Computed effects of heavy- and light-chain mutations in an antibody Fv against a DUF2835 domain-containing protein

The target is a DUF2835 domain-containing protein from Thiohalophilus sp., and the sequence shown may be one domain of it. The binder is an antibody Fv, a paired heavy and light variable domain. All structures and outcomes described here are computational predictions; none comes from a binding assay.

Target sequence: MQQITFSLDLSGGQCEKYYAGRVRYVQVQSDDGRQVRFPARALLPYIGHDGVYGRFVLQLDAGNRLIALERLC

Starting design, heavy and light chains: VH: EVQLVESGGGLVQPGGSLRLSCAASGFSISSNPMHWVRQAPGKGLEWVASIDAGNGDTSYADSVKGRFTISADTSKNTAYLQMNSLRAEDTAVYYCARAGSAGFDYWGQGTLVTVSS VL: DIQMTQSPSSLSASVGDRVTITCRASQSGFSLFAWYQQKPGKAPKLLIYSDDILYSGVPSRFSGSRSGTDFTLTISSLQPEDFATYYCQQYRPFSVTFGQGTKVEIK

Co-folded model of the target and the binder:
């Protein structure tokens, strides 16, 4: 199992494309500087009226498939 | 491990009020949105309300808007459901559940609310 | 809001049968879909999340699929412990909806 950590700071307006389904992947820069993509549907539980904020971890299996997106704080 | 324990259910008259608690352990409620889901006797599941204590965001089902208020106390790691103006159709087992990208992965055992004259 | 129509409302089946339960969303949308199993007197348990991903510890005889607004839970070979009520769930920001439930009974 692999874990990749990063931060999100997305306004409600920036999240609308994901909520609407127009953009299917989120691209972020990990704490160690890599560009990482994951399915936008993983954000849906964390989207609030003011956007998405906080520290997150992607948990991946041995085949680099997404197991979970977890919020740390 | 992750555990959710509801309390505060009981018998109440129509028009009355009741406050439910959902005490969480094994994670911080500021990390995962918390939900209340109810189930009337012999019926299906009905979502009631959600709170994301990490950003303060709340949402409600139309059937309870204006009557129920969801809240959280992160220092006690507990979510609450304040239920006012109760009606007979609010009679149900009330579950709290944790949400994440893997659905509602943890649920409490439920607390029964009976609204009857 | 999206309405979820789950069918059938009940079914009778024998151990070893293939069982299929469907949920239809009233409109197309971007959402998370999940399936839950509930036994009498117990809280629901997560089976499938994100349309087709098995939750940890769920037997591989359970599978989920999506075709447009139709969502399907399949049990490939029904076991005695699978007699329960099953619910689909649609999760969108600010709105969560469950199907009406499907009771699977022993024949």
């Amino acid at each position: 199992m692999q874990q990749i950590t990063f931060s999100l700071d997305l306004s409600g307006g920036q999240c609308e494309k994901y909520y609407a389904g127009r953009v299917r992947y989120v691209q972020v820069q990990s704490d160690d500087g890599r560009q990482v993509r994951f399915p936008a549907r993983a954000l849906l539980p964390y989207i609030g009226h003011d956007g998405v904020y906080g520290r997150f971890v992607l948990q991946l299996d041995a085949g680099n498939r997404l197991i979970a997106l977890e919020r740390l704080c | 491990e992750v555990q959710l324990v509801e309390s505060g259910g009981g018998l109440v008259q129509p028009g009355g009020s009741l406050r439910l608690s959902c005490a969480a352990s094994g994670f911080s409620i500021s990390s995962n949105p918390m939900h209340w889901v109810r189930q009337a006797p012999g019926k299906g599941l009905e979502w009631v309300a959600s709170i994301d204590a990490g950003n303060g965001d709340t949402s409600y089902a139309d059937s309870v808007k204006g009557r129920f208020t969801i809240s959280a106390d992160t220092s006690k790691n507990t979510a609450y459901l304040q239920m006012n103006s109760l009606r007979a159709e609010d009679t149900a087992v009330y579950y709290c559940a944790r949400a994440g990208s893997a659905g509602f992965d943890y649920w409490g055992q439920g607390t029964l609310v009976t609204v009857s004259s | 809001d999206i309405q979820m129509t789950q069918s059938p409302s009940s079914l009778s089946a024998s151990v070893g049968d293939r069982v299929t339960i469907t949920c239809r969303a009233s409109q197309s949308g971007f959402s998370l879909f999940a399936w839950y199993q509930q036994k009498p007197g117990k809280a629901p348990k997560l089976l499938i999340y994100s349309d087709d991903i098995l939750y940890s510890g769920v037997p591989s005889r359970f599978s989920g699929s999506r075709s447009g607004t139709d969502f399907t839970l399949t049990i490939s070979s029904l076991q005695p412990e699978d007699f329960a009520t099953y619910y689909c769930q649609q999760y969108r920001p600010f709105s969560v909806t469950f199907g009406q439930g499907t009771k699977v009974e022993i024949k």

Numbering is sequential along each chain, so it does not follow an antibody numbering scheme. The site on the target combines two short helical stretches (Y18 to A20 and R41 to Y46), the loop I47 to G51, and strand residues including Y53 and A68 to L72. It is largely nonpolar and aromatic, with charge at R41, E70 and R71. In the starting model, heavy D52 forms a salt bridge with target R71, the backbones of heavy S30 and S31 hydrogen-bond to the same arginine, and heavy D57 engages G48 and H49. Heavy S101 sits against A42 and L69. The light chain covers the helical side with F30, L32, Y91 and P93, while its F94 reaches the loop at G48 and H49. Each mutant below is compared with the parent, meaning the best-ranked design at that point.

The first mutant carries G100I in heavy CDR-H3. Taken on its own, G100I is predicted to disfavor binding. In the parent, G100 only skims target P45 and Y46, and I100 finds no lasting contact of its own. The backbone hydrogen bonds from heavy S30 and S31 to R71 disappear, as does the packing of heavy S101 on A42, although light F94 gains I47. The bulk of isoleucine probably disturbs its neighbors. The starting design remains the parent.

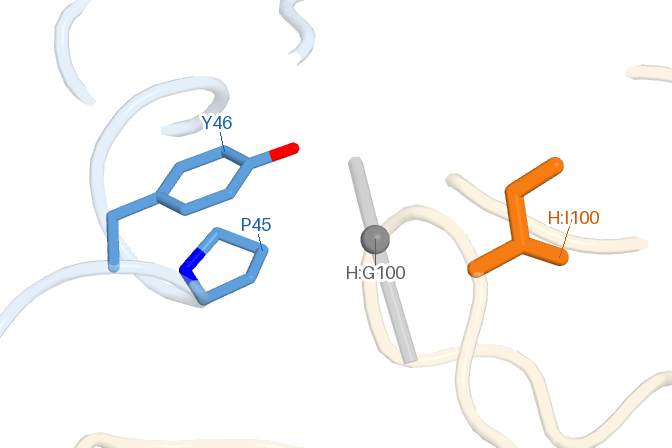
Close-up of heavy G100I with target P45 and Y46; the old side chain is gray, the new one orange and the target's residues blue. Each close-up shows one of several predicted models, with close polar atoms joined by dashes; the text goes by what most predictions agree on, which may be fewer bonds.

The next mutant carries L32I in light CDR-L1. With L32I, the binder is predicted to rank alongside the parent. L32 packs on target R41, L44 and P45; I32 keeps R41 and L44 but gives up P45. The two side chains are equally nonpolar and similar in size, which may be why the exchange is tolerated. The parent is unchanged.

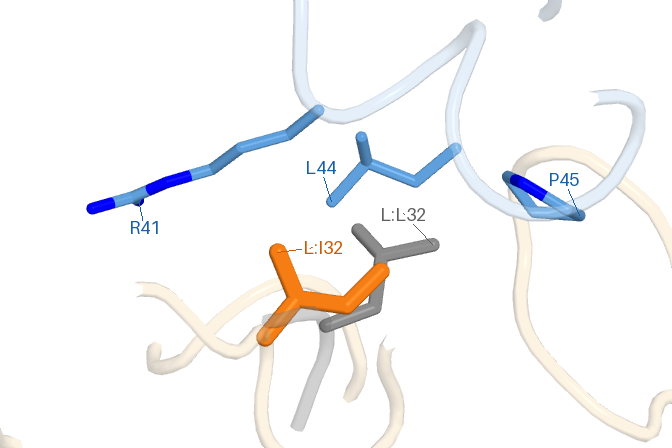
Close-up of light L32I with target R41, L44 and P45.

Heavy S59G, in CDR-H2, follows. Affinity annotation (S59G): predicted decline from the parent. S59 makes only marginal contact with target H49, and G59 makes none that persists. So small a loss does not readily explain the result, and no other contact changes. The mutation is not kept.

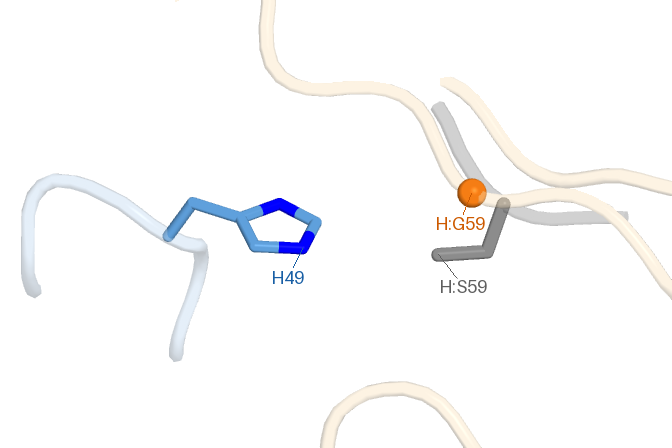
Close-up of heavy S59G with target H49.

Two light-chain mutations come together in the next mutant: Y49F in the framework and P93Y in CDR-L3. The predicted effect of the pair on target engagement is a large reduction relative to the parent. In the parent, the Y49 side chain hydrogen-bonds to the backbone of target I67, and P93 packs on Y19, L44 and I47. The mutant's placement is too uncertain to read new contacts. Phenylalanine lacks the hydroxyl needed for the Y49 bond, and tyrosine is much larger than proline, but the pair cannot show which change matters. The parent stands.

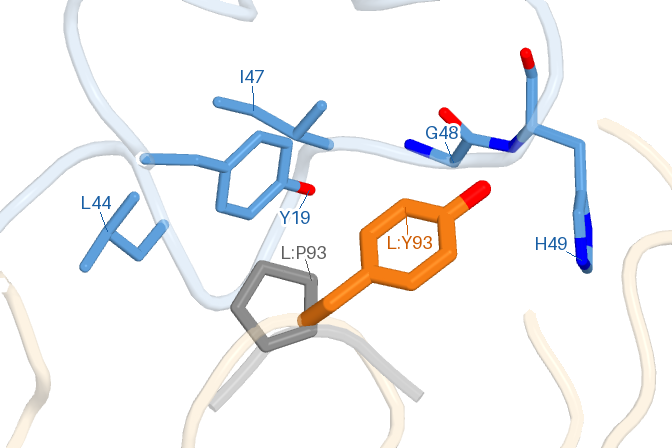
Close-up of light P93Y with target Y19, L44, I47, G48 and H49.

In light CDR-L1, F30G is tested on the same parent. The entry for F30G lists its predicted effect on binding as strongly favorable. This is not obvious from F30 itself, which packs on target Y18, G21, A40, R41 and L44, whereas G30 makes only slight contact with Y18, Y19, G21 and L44. Light S50, however, now packs on R41 and hydrogen-bonds to it, and the side-chain hydrogen bond of heavy S31 moves from the backbone of L72 to that of R71. Removing the large ring may open the way to R41. F30G is carried forward in the new parent.

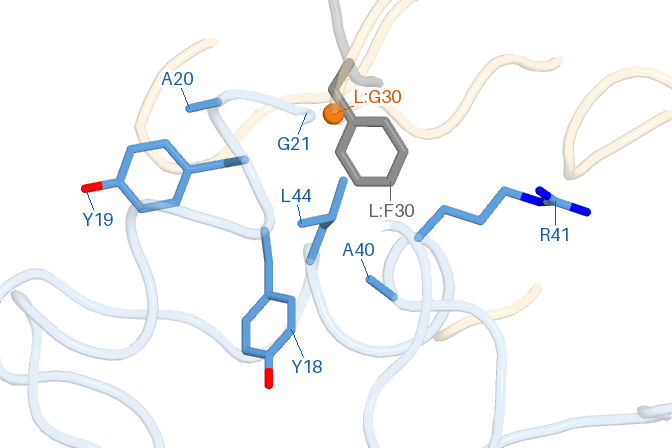
Close-up of light F30G with target Y18, Y19, A20, G21, A40, R41 and L44.

Heavy N55L, in CDR-H2, is added to that parent. Taken on its own, N55L is predicted to favor binding. N55 lies near target Y46, G48, G51 and R71 without firm contact with any of them; L55 packs on Y53. Light F94 also gains I47, while heavy S31 loses its hydrogen bond to the R71 backbone and light Y91 loses one to the P45 backbone. A nonpolar side chain likely suits the aromatic Y53 better than a polar amide does. N55L joins F30G in the parent.

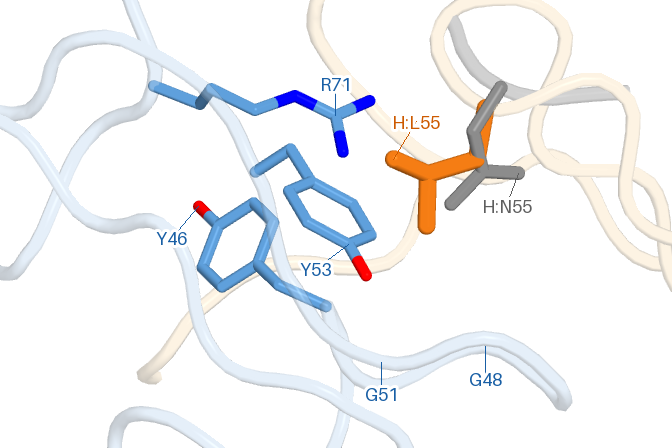
Close-up of heavy N55L with target Y46, G48, G51, Y53 and R71.

The next mutant has S101N in heavy CDR-H3. With S101N, the binder is predicted to rank far below the parent. S101 packs on target A42 and L69, and its side chain hydrogen-bonds to the backbone of L69. N101 loses all of this and packs on A68 instead, while light Y91 regains its hydrogen bond to the P45 backbone. The larger asparagine probably fits poorly where serine sits. S101 is retained.

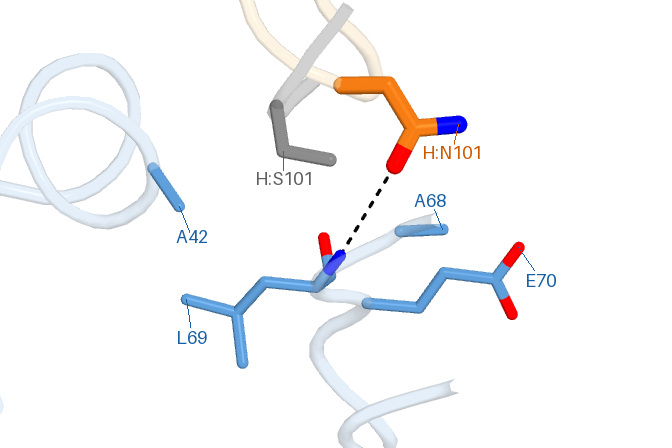
Close-up of heavy S101N with target A42, A68, L69 and E70.

Heavy T58S, in CDR-H2, is tried next. Affinity annotation (T58S): no predicted departure from the parent. Both T58 and S58 have only a glancing contact with target H49. Both are small and carry a hydroxyl, consistent with the lack of change. The parent keeps T58.

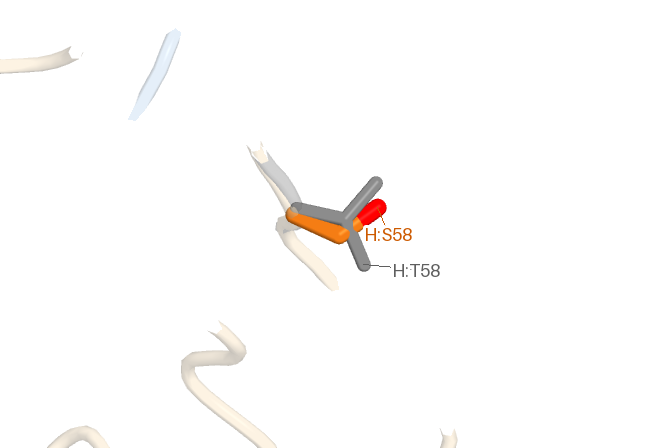
Close-up of heavy T58S; no target residue is close enough to be drawn.

Light F94M, in CDR-L3, comes next. The predicted effect of F94M on target engagement is a large reduction relative to the parent. F94 packs on target I47, G48 and H49; M94 holds only G48. Heavy D57 also stops packing on G48, and light S50 and R92 lose their hydrogen bonds to R41 and to the Y19 backbone. Gains by heavy S31, light G30 and light L32 do not offset this in the ranking. The loss of an aromatic ring is a likely cause. F94 stays.

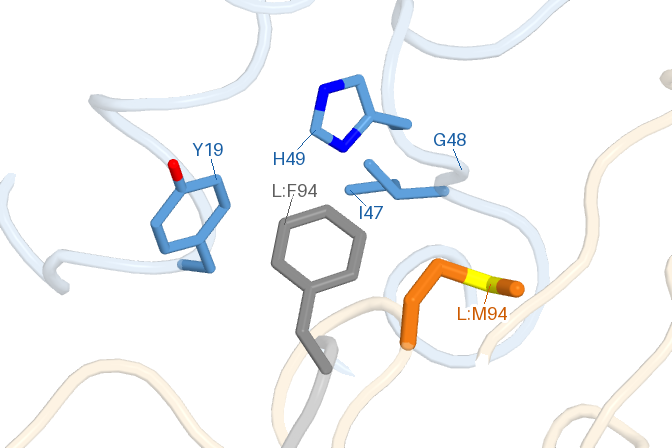
Close-up of light F94M with target Y19, I47, G48 and H49.

Position 55 of the heavy chain is revisited with L55T. The entry for L55T lists its predicted effect on binding as unfavorable. L55 packs on target Y53, but T55 leaves that ring and only grazes R71. Light F94 loses I47, though light Y91 regains the hydrogen bond to the P45 backbone. Threonine is smaller and more polar, which probably makes it a weaker partner for Y53. The parent keeps L55.

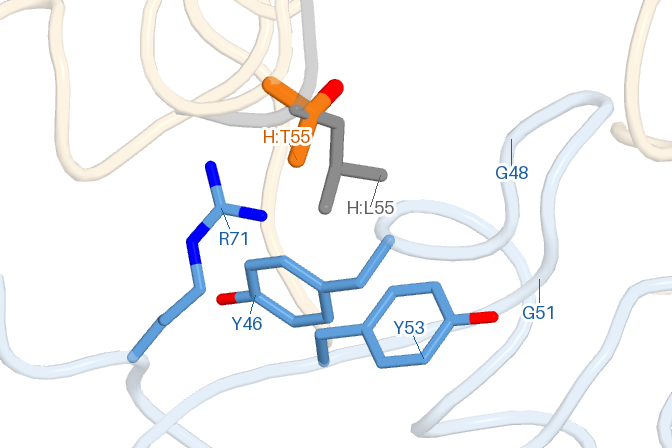
Close-up of heavy L55T with target Y46, G48, G51, Y53 and R71.

The next mutant combines heavy L55N, which restores the original residue, with light R92G in CDR-L3. Taken together, L55N and R92G are predicted to disfavor binding strongly. N55 gives up Y53 for loose proximity to target Y46, G48, G51 and R71. G92 has no side chain to replace the R92 hydrogen bond to the Y19 backbone, and packing by light P93 on L44 and light F94 on I47 is also lost. The leucine's nonpolar contact probably accounts for part of the decline, but the share due to R92G is not isolated. Neither mutation is adopted.

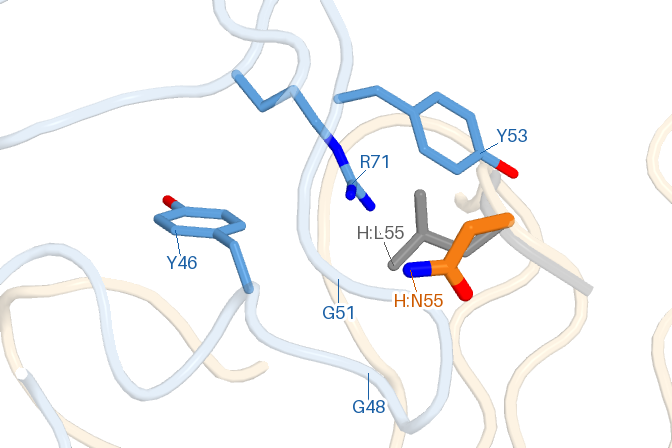
Close-up of heavy L55N with target Y46, G48, G51, Y53 and R71.

Light F94W tests a second replacement at that position. With F94W, the binder is predicted to rank alongside the parent. W94 packs on target Y19, G48 and H49 and hydrogen-bonds to the backbone of I47, where F94 packs on I47, G48 and H49. Light S50 no longer packs on R41. Tryptophan keeps the aromatic character that methionine lacks, which may explain why it is tolerated. The parent retains F94.

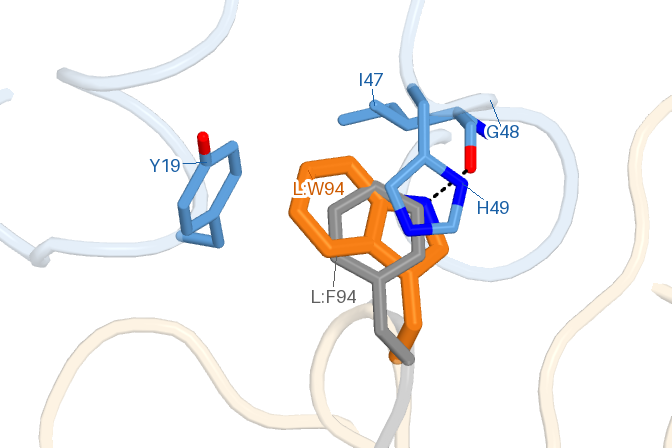
Close-up of light F94W with target Y19, I47, G48 and H49.

Another double mutant pairs heavy A102R in CDR-H3 with light R92F in CDR-L3. Affinity annotation (A102R with R92F): predicted improvement over the parent. A102 makes no lasting contact, whereas R102 packs on target A68 and forms a salt bridge with E70. F92 gives up the R92 hydrogen bond to the Y19 backbone and keeps only slight contact with Y19; light S50 stops packing on R41. The pairing of opposite charges at E70 is a plausible source of the gain, but the two mutations are not separated. Both enter the parent.

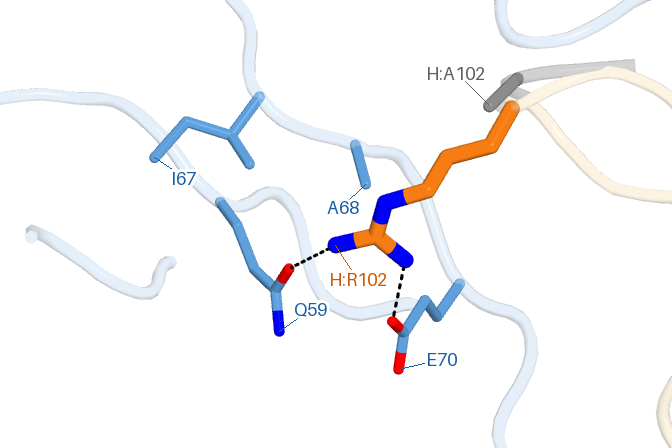
Close-up of heavy A102R with target Q59, I67, A68 and E70.

On this parent, heavy S101R is combined with light Q27W in CDR-L1. The predicted effect of the pair on target engagement is a large reduction relative to the parent. S101 packs on target A42 and L69 and hydrogen-bonds to the L69 backbone, while Q27 only brushes Y19 and A20. The model does not settle on a reliable placement, so the new contacts are unknown. Arginine is much larger than serine, a likely problem at 101, but Q27W may also contribute. The parent is unchanged.

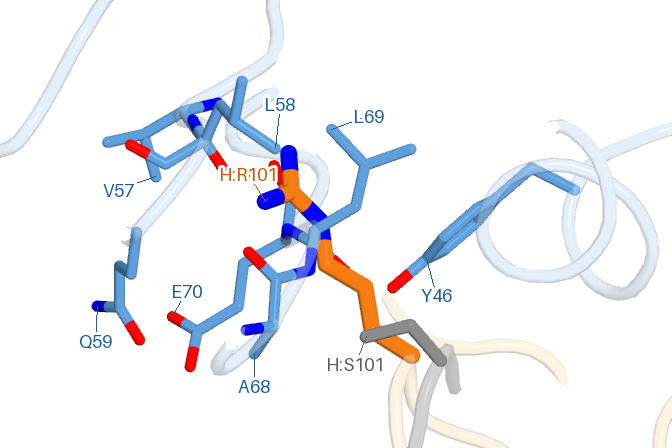
Close-up of heavy S101R, laid onto the earlier design's pose, with target Y46, V57, L58, Q59, A68, L69 and E70.

Heavy N32D in CDR-H1 and light S50Y in CDR-L2 form the next pair. The entry for N32D with S50Y lists their predicted effect on binding as unfavorable. D32 stays in the same loose contact with target Y46 and R71 as N32. Y50 replaces the S50 hydrogen bond to R41 with packing on A42 and L66. Losing that polar partner for R41 may matter, but the pair does not assign the decline to either mutation. Both are set aside.

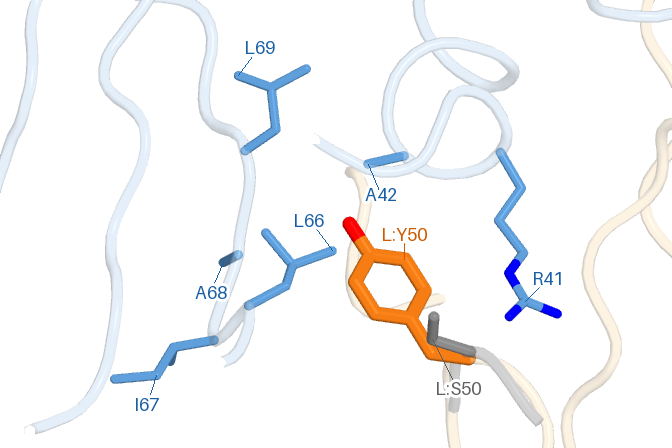
Close-up of light S50Y with target R41, A42, L66, I67, A68 and L69.

Heavy S101L places a nonpolar side chain at 101. Taken on its own, S101L is predicted to disfavor binding strongly. The parent's S101 contacts with target A42 and L69 cannot be compared with new ones, because the mutant's pose is not dependable. Leucine is larger than serine and cannot make its side-chain hydrogen bond, a probable disadvantage here. S101 is kept.

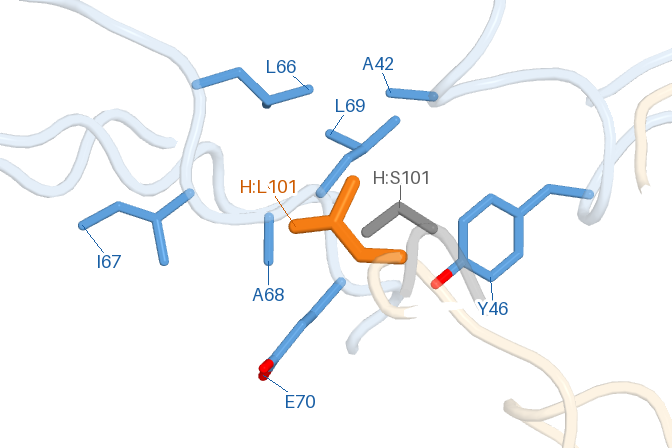
Close-up of heavy S101L, laid onto the earlier design's pose, with target A42, Y46, L66, I67, A68, L69 and E70.

No further mutants are tried, and the best-ranked design is the parent carrying light F30G, heavy N55L, heavy A102R and light R92F. It is predicted to bind far better than the starting design, and its interface is modelled with confidence.

Final design, heavy and light chains: VH: EVQLVESGGGLVQPGGSLRLSCAASGFSISSNPMHWVRQAPGKGLEWVASIDAGLGDTSYADSVKGRFTISADTSKNTAYLQMNSLRAEDTAVYYCARAGSRGFDYWGQGTLVTVSS VL: DIQMTQSPSSLSASVGDRVTITCRASQSGGSLFAWYQQKPGKAPKLLIYSDDILYSGVPSRFSGSRSGTDFTLTISSLQPEDFATYYCQQYFPFSVTFGQGTKVEIK

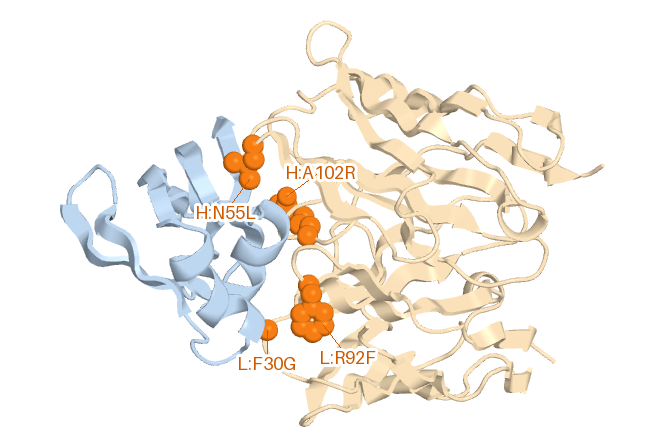
The whole final complex, with the target pale blue, the binder pale orange and the side chains that differ from the start shown as orange spheres.

Taken together, the predictions favor a binder that matches each part of this site with a different kind of side chain. On the heavy chain, they favor a small serine at 101, against A42 and L69; asparagine and leucine each rank far lower, as does arginine in a pair. They favor leucine at 55, facing Y53, over threonine and, less cleanly, asparagine. Glycine at 100 is preferred to isoleucine, and serine at 59 to glycine, though the contacts do not explain the latter. Arginine at 102 is promising opposite E70, but it is tested only alongside R92F.

On the light chain, the predictions favor an aromatic residue at 94 over the I47 to H49 loop, with phenylalanine and tryptophan equivalent and methionine much worse. They favor glycine over phenylalanine at 30, and accept leucine or isoleucine at 32. Positions 49, 50, 92 and 93 are changed only in pairs, so their individual needs remain open. Heavy D52 and D57 appear to anchor R71 and the G48 to H49 loop, but neither is mutated, so their importance rests on modelled contacts alone. The main things to avoid are bulk at heavy 100 and 101, polar replacements for leucine at heavy 55, and loss of the aromatic ring at light 94.